Side-chain swaps in a minibinder against CinA

The target was damage-inducible protein CinA from Pseudomonadota, or possibly one domain of it.

Target sequence: MDNLVDTLSKALLKKELRLVTAESCTGGMISMAITERAGSSAVFDRGFVTYSNTAKQDHLNVSPNILNHYGAVSMQCADAMALGALENSKADIAVSVTGIAGPGGSDKKPIGLVYIGIAVTGREPQVTECHFSGERSEVRKQACEKSLTLLIETTLTI

Starting binder sequence: SREKERQLREARERFEAASGGSPRFRRLSERILALAAAGELSGDDEDELWDLFAELSPADQERLYAALREIALALHSTFYFRVYRHLRFRAADQ

This is the structural model for those sequences.
Amino acid sequence: MDNLVDTLSKALLKKELRLVTAESCTGGMISMAITERAGSSAVFDRGFVTYSNTAKQDHLNVSPNILNHYGAVSMQCADAMALGALENSKADIAVSVTGIAGPGGSDKKPIGLVYIGIAVTGREPQVTECHFSGERSEVRKQACEKSLTLLIETTLTI
Amino acid sequence: SREKERQLREARERFEAASGGSPRFRRLSERILALAAAGELSGDDEDELWDLFAELSPADQERLYAALREIALALHSTFYFRVYRHLRFRAADQ
């Protein structure tokens, strides 16, 4: 975790970019990890913790059609959350996370299913479908680590 | 604003270049431009855009996709990406 955050923060600083987070199942873990580093205000604009469908609509402009048709745990919702985070912030790059951390899942959306969206100003957004193992805390930790990894990879291409 | 007006003009030019003279294409692109000018995209707006899009020929649909994507990238616009994604997601669901 600490190595990933340090690497990401240095990459964002070098590129003069600011990050916004849109977290659901991770509950703020990504923003907390980033802000643990002193001087994080230079790279971190804000975090949205949109745990309910209403919060996703109100704060991230996620369409009711997406939530009704595909649900909150979907590539479509992760895509919309990332775009909404960019739209409602001063950031250049957004990460979104929505998924099933447990203990409850379903046949179609099992525990460990997580979608991670990345949106960059001037680029087409991308969504990664993840299948993490373990229980609630393990799924959340893996989702946070994967999000940081994808952010590093994306930032290096800017 | 002057920046918003410039962006709308550029978007309109790109839509016109892609239209192929299709009246249905132009009806849809003009509605998208009106929504862009208003700065809003409700669920009802999304449904209206889909209804117009679904009436296009497959060739016109592909031209509209391409125009939306190019406009979104050129203008660094979350609005045109949201329209593009909405139509793509809904088409894939068919």
């Amino acid at each position: 975790m600490d190595n990933l955050v340090d690497t990401l923060s240095k990459a964002l600083l070098k590129k003069e970019l600011r990050l916004v987070t849109a977290e659901s199942c991770t509950g703020g873990m990504i923003s907390m990890a980033i802000t643990e580093r002193a001087g994080s205000s230079a790279v971190f604009d804000r975090g949205f913790v949109t745990y309910s469908n209403t919060a996703k609509q109100d704060h991230l402009n996620v369409s009711p059609n997406i939530l009704n048709h595909y649900g909150a745990v979907s590539m479509q919702c992760a895509d919309a959350m990332a775009l909404g985070a960019l739209e409602n912030s001063k950031a250049d790059i957004a990460v979104s996370v929505t998924g099933i951390a447990g203990p409850g899942g379903s046949d179609k959306k099992p525990i460990g299913l997580v979608y991670i969206g990345i949106a960059v100003t001037g680029r087409e957004p991308q969504v990664t479908e993840c299948h993490f193992s373990g229980e609630r805390s393990e799924v959340r930790k893996q989702a946070c680590e994967k999000s940081l990894t994808l952010l590093i990879e994306t930032t290096l291409t800017i | 604003s002057r920046e918003k007006e410039r962006q709308l003009r550029e978007a309109r030019e790109r839509f016109e270049a892609a239209s192929g003279g299709s009246p249905r294409f132009r009806r849809l692109s003009e509605r998208i431009l009106a929504l862009a000018a208003a700065g809003e995209l409700s669920g009802d707006d999304e449904d209206e855009l889909w209804d117009l899009f679904a009436e296009l020929s497959p060739a016109d649909q592909e031209r509209l996709y391409a125009a939306l994507r190019e406009i979104a990238l050129a203008l660094h616009s979350t609005f045109y990406f949201r329209v593009y994604r909405h139509l793509r997601f809904r088409a894939a669901d068919q």

All structures and outcomes described here were predicted computationally, and none was measured.

When R82P was put into the starting binder, which served as the first reference, predicted affinity fell sharply. Arg82, in binder helix 5, had formed a salt bridge with target Glu87 and a hydrogen bond to the backbone of target Asn61. The candidate could not be placed reliably on CinA, plausibly because proline supplies neither interaction and tends to disrupt helices.

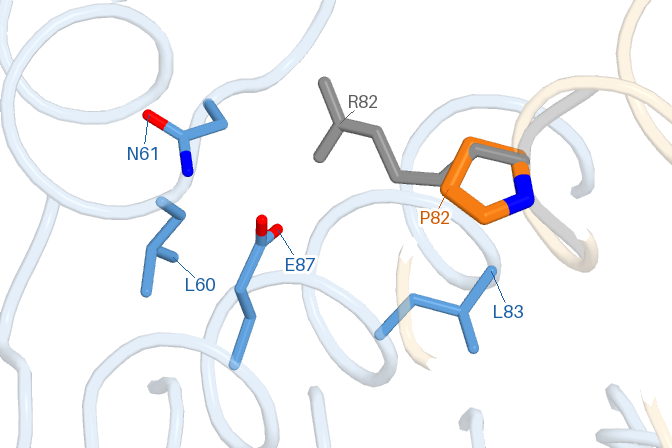
R82P laid onto the reference pose near target Asn61 and Glu87, with the old side chain gray, the new one orange and target residues blue. In every panel, a dashed line is a polar contact in that particular model; the discussion ignores those that don't recur across predictions.

According to the model, D47S/L73E/F81L/R85I likely diminished binding greatly. Binder Asp47 had hydrogen-bonded to target Asn65, while binder Leu73, Phe81 and Arg85 had met a target surface including Asp79, Leu83 and Arg123 through Pro125. No dependable complex emerged, and the loss could not be assigned to any one swap.

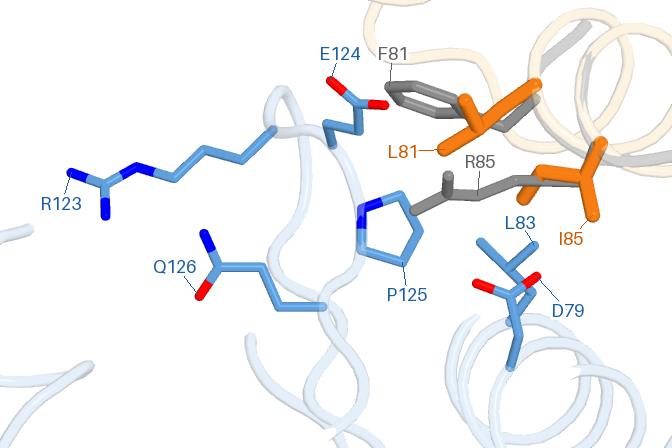
R85I and F81L laid onto the reference pose near target Asp79, Leu83 and Pro125.

Where E13R/T78I/F81W/R82M was made, computed affinity dropped steeply. Binder Glu13, in helix 1, had no lasting contact, but binder Thr78 and Arg82 had engaged target Glu87 beside the patch covered by binder Phe81. Lost charge pairing or crowding by tryptophan may have contributed, although the candidate's position was too uncertain to tell.

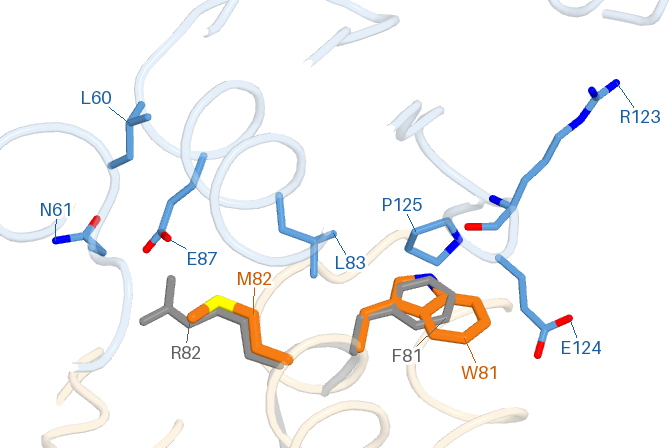
F81W and R82M with target Asn61, Leu83, Glu87 and Pro125.

When E13R/P23A/L73V/L75S was introduced, predicted affinity roughly held, and the reference was kept. Of the binder residues replaced, only Leu73 in helix 4 had steadily touched CinA, at Arg123. The shorter valine just grazed target Gly122. Elsewhere, binder Tyr84 gained a hydrogen bond to target Glu124 while binder Arg85 lost its bond to the backbone of target Pro125, changes that may have offset each other.

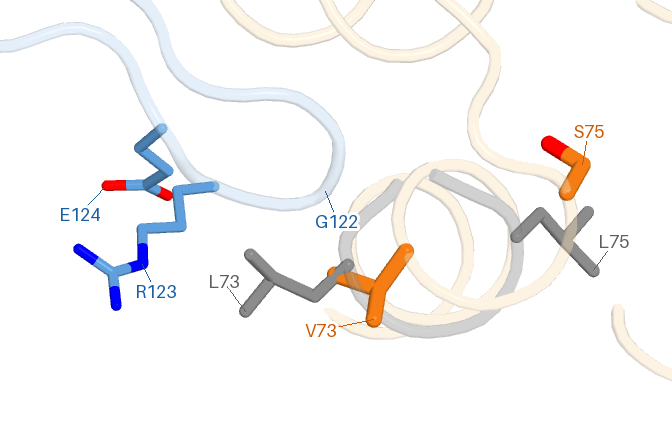
L73V and L75S with target Gly122, Arg123 and Glu124.

The model indicated that H76R likely enhanced binding. In the binder loop between helices 4 and 5, histidine had rested against target Thr121 and Gly122. Arginine kept those contacts and added a hydrogen bond to the Thr121 backbone, probably because its longer, flexible side chain could reach the carbonyl. This candidate became the reference.

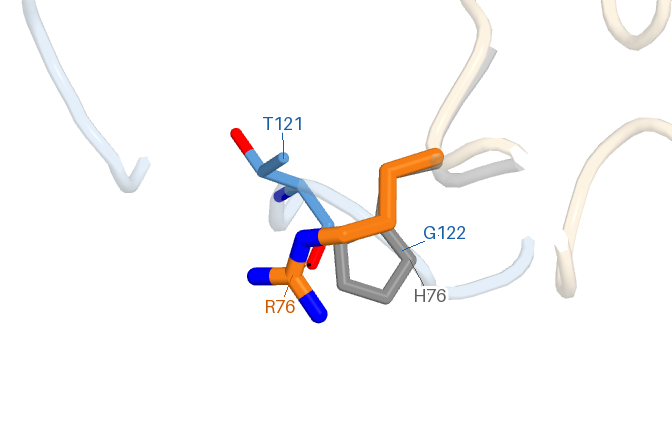
H76R with target Thr121 and Gly122.

Where D47A was made, expected affinity fell far below the reference. Asp47, in binder helix 3, had hydrogen-bonded to target Asn65, which a methyl side chain cannot do. No convincing bound arrangement remained, suggesting that this polar contact helped to position the binder.

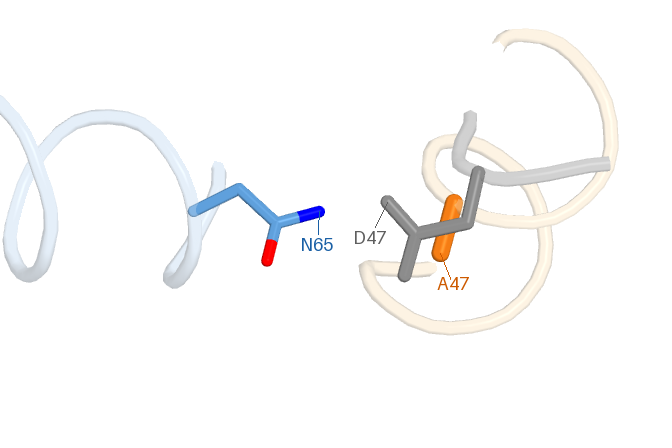
D47A with target Asn65.

Putting F81Q into the binder lowered predicted affinity greatly. The ring of Phe81, in helix 5, had lain against target Leu83 and the target loop from Arg123 to Pro125. The candidate had no reliable placement, perhaps because a polar amide was a poor cover for leucine, proline and the carbon stems of the charged residues.

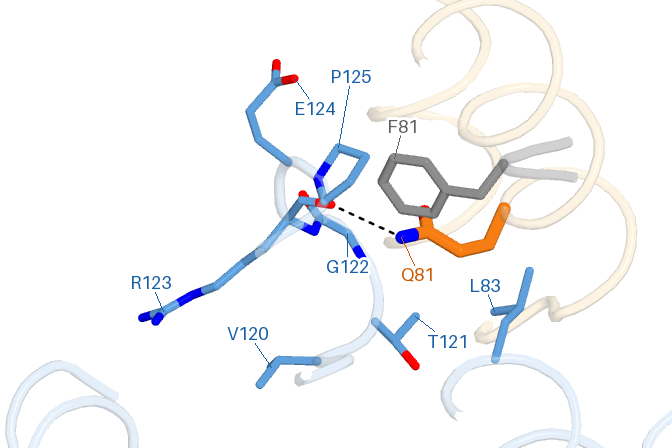
F81Q with target Leu83, Arg123, Glu124 and Pro125.

By the model's account, D47S/R76K/R82V/R85Y likely weakened binding severely. The swaps replaced the binder's hydrogen-bonding partners for target Asn65 and Thr121, together with the arginines paired with target Asp79, Glu87 and Glu124. With the complex poorly defined, their separate effects were unresolved.

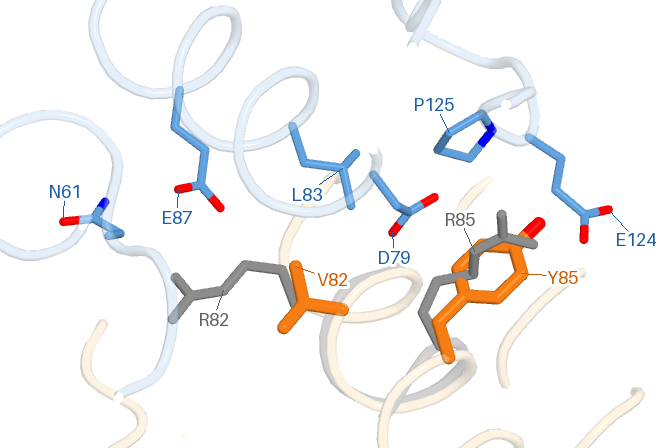
R85Y and R82V laid onto the reference pose near target Asp79, Glu87 and Glu124.

Where H86Y was made, computed affinity climbed substantially. His86, in binder helix 5, had made no consistent contact. Tyrosine lay against target Asn65 and Ile66 and hydrogen-bonded to Asn65, so its longer, hydroxyl-tipped side chain apparently spanned a gap that histidine could not. The swap joined H76R in the reference.

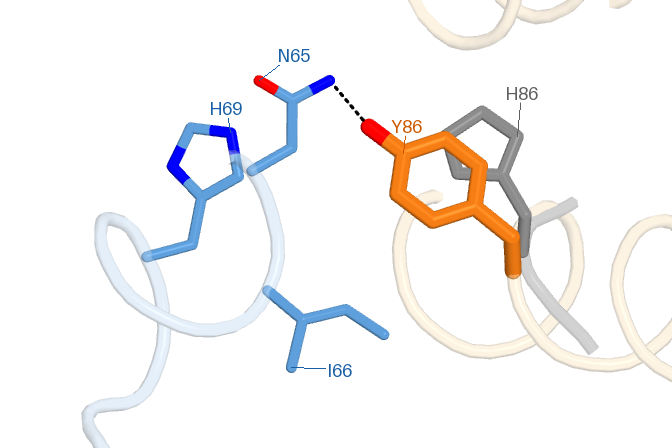
H86Y with target Asn65, Ile66 and His69.

When F81D was put into the binder, predicted affinity fell sharply. Aspartate only brushed target Leu83 and gave up the ring's contacts with target Arg123 through Pro125, while binder Arg76 lost hold of target Thr121. As with glutamine, a polar group seemed ill suited to this patch, and a negative charge near target Glu124 may have added to the cost.

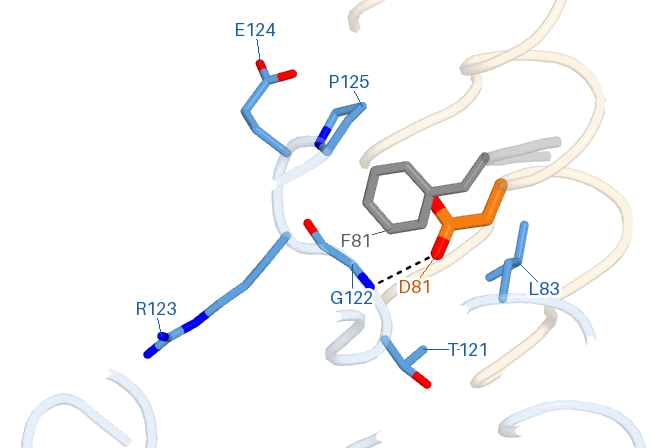
F81D with target Leu83, Thr121 and Arg123 through Pro125.

The model suggested that D47H/R76I/R82V/R90A likely diminished binding greatly. Binder Asp47, Arg76 and Arg82 had made polar contacts with target Asn65, Thr121 and Glu87, respectively, whereas binder Arg90 had only skimmed target His69 and Tyr70. No trustworthy complex was obtained to show which loss mattered most.

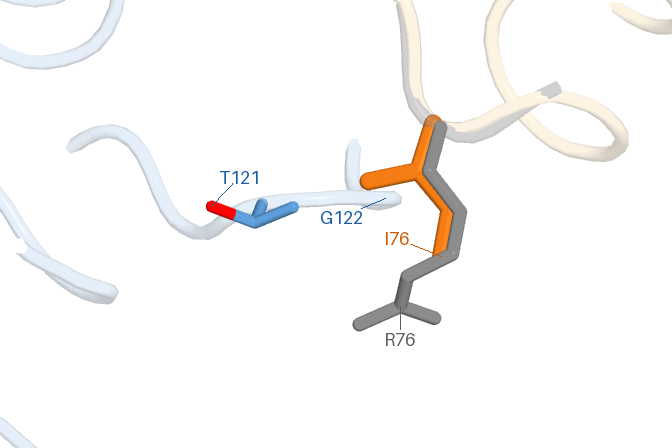
R76I laid onto the reference pose near target Thr121 and Gly122.

Where L73A was made, modelled affinity rose. In binder helix 4, leucine had leaned on target Arg123, whereas alanine scarcely reached target Gly122. Binder Phe81 gained contact with Gly122 and lost it with target Pro125. The salt bridge from binder Arg69 to target Glu124 disappeared, as did the hydrogen bond from binder Arg76. These contacts did not readily explain the gain, but L73A was carried into the reference.

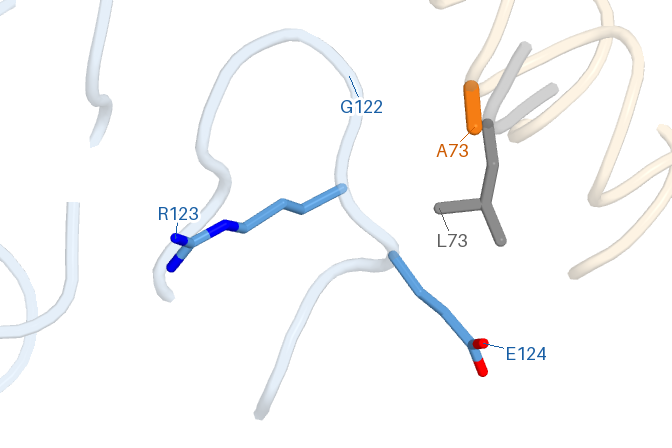
L73A with target Gly122, Arg123 and Glu124.

Introducing D47A/T78N/F81E/R82Q reduced predicted affinity markedly. The candidate, which found no settled position on CinA, repeated the unfavorable D47A, again put an acid in place of the binder's Phe81 ring, and altered the binder residues facing target Glu87. Any of these changes could have contributed.

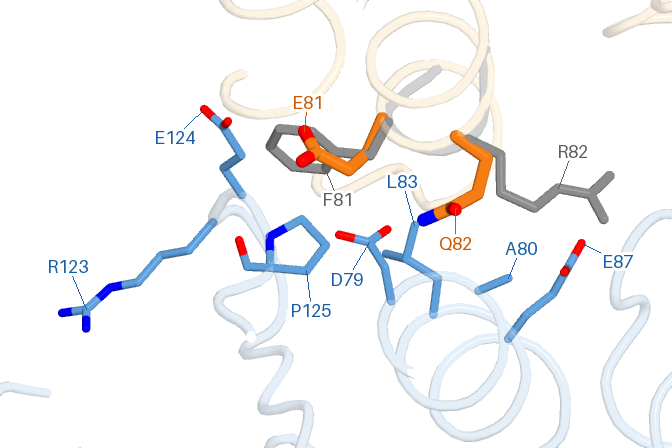
R82Q and F81E laid onto the reference pose near target Leu83, Glu87 and Glu124.

According to the model, D93M likely weakened binding by a wide margin. Asp93, near the end of binder helix 5, had lain against target Tyr70 and hydrogen-bonded to it. Methionine touched target Asn65, His69 and Tyr70 but lacked that bond, and binder Gly43 and Glu46 lost their hydrogen bonds to Asn65. Broader packing apparently did not make up for the polar contacts.

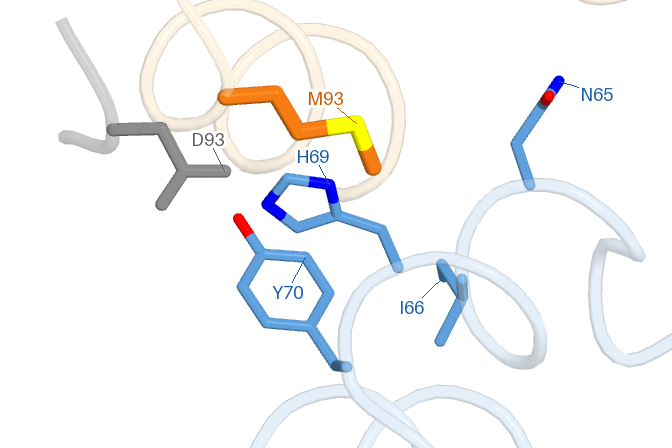
D93M with target Asn65, His69 and Tyr70.

Where R85W was made, computed affinity dropped steeply. In binder helix 5, tryptophan still lay against target Asp79, Glu124 and Pro125, but arginine's salt bridges to the acids were gone, and binder Tyr86 lost contact with target Asn65. The bulky ring probably covered the carboxylates without satisfying them.

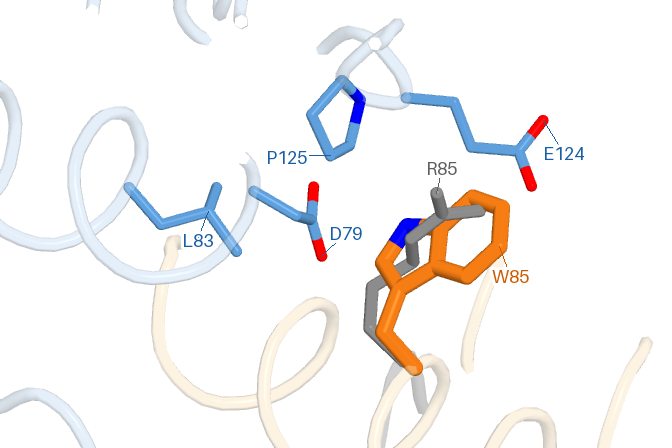
R85W with target Asp79, Glu124 and Pro125.

When D93L was put into the binder, predicted affinity fell greatly. Leucine sat against target His69 and Tyr70 without aspartate's hydrogen bond, and polar contacts regained by binder Arg69 and Arg85 did not compensate. Together with D93M, this suggested that target Tyr70 was better served by a polar partner here.

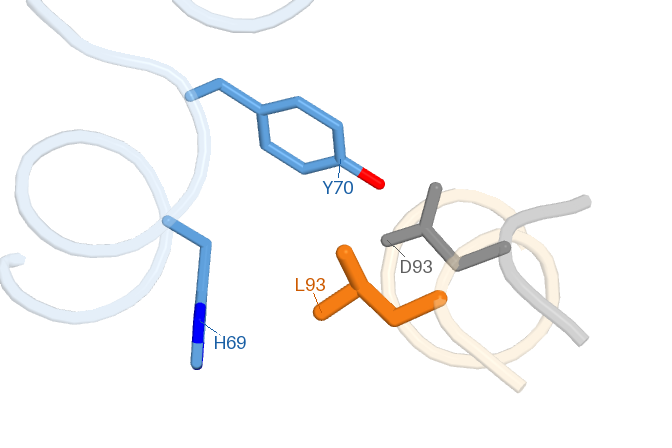
D93L with target His69 and Tyr70.

The model indicated that G43A/Y84L/R85H/R88I likely enhanced binding. Binder His85 replaced arginine's salt bridges with hydrogen bonds to target Asp79 and Glu124, perhaps satisfying the acids as tryptophan had not. Ala43, in binder helix 3, kept the backbone hydrogen bond to target Asn65. Binder Leu84 and Ile88 only grazed target Glu124, which Tyr84 had rested against and Arg88 had not steadily touched. Binder Arg69 regained its salt bridge to Glu124, and binder Thr78 reached target Leu83. No swap could be credited alone, and all were carried forward.

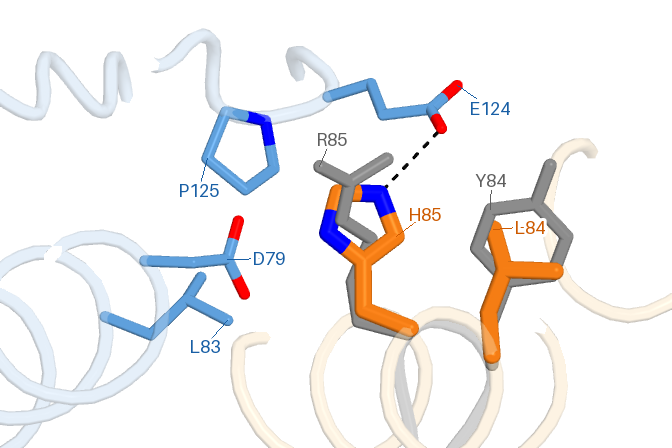
R85H and Y84L with target Asp79, Leu83, Glu124 and Pro125.

The best design overall carried G43A/L73A/H76R/Y84L/R85H/H86Y/R88I and was predicted to bind far better than the start.

Its sequence was: SREKERQLREARERFEAASGGSPRFRRLSERILALAAAGELSADDEDELWDLFAELSPADQERLYAALREIAAALRSTFYFRVLHYLIFRAADQ

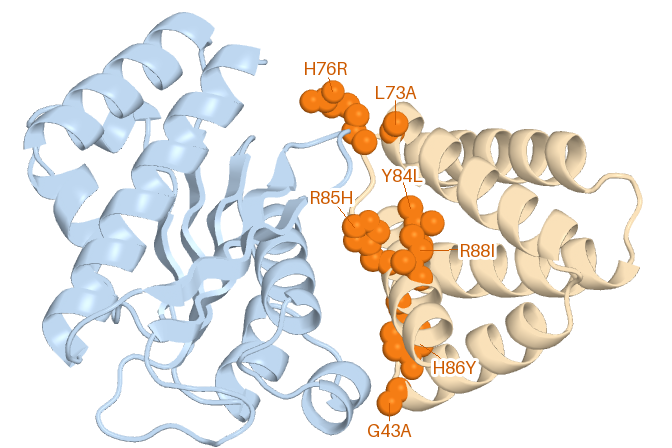
The whole final complex, with the target pale blue, the binder pale orange and side chains that differ from the start as orange spheres.

Overall, the predictions favored an interface carried mainly by binder helix 5. They preferred a phenyl ring at binder position 81 against target Leu83 and the Gly122 to Pro125 loop, tyrosine at 86 beside target Asn65, and aspartate at 93 for target Tyr70. Binder position 85 did best with a polar donor, arginine or histidine, facing target Asp79 and Glu124. Binder Arg82 appeared to suit target Glu87, although only proline was tested there alone. Outside that helix, the predictions favored binder Asp47 near target Asn65, supported by binder Glu46, along with arginine at loop position 76 and a small alanine at 73. They disfavored proline at binder position 82, polar or acidic residues at 81, tryptophan at 85, and nonpolar replacements for the aspartates at 47 and 93, even where the new side chain touched more of the target.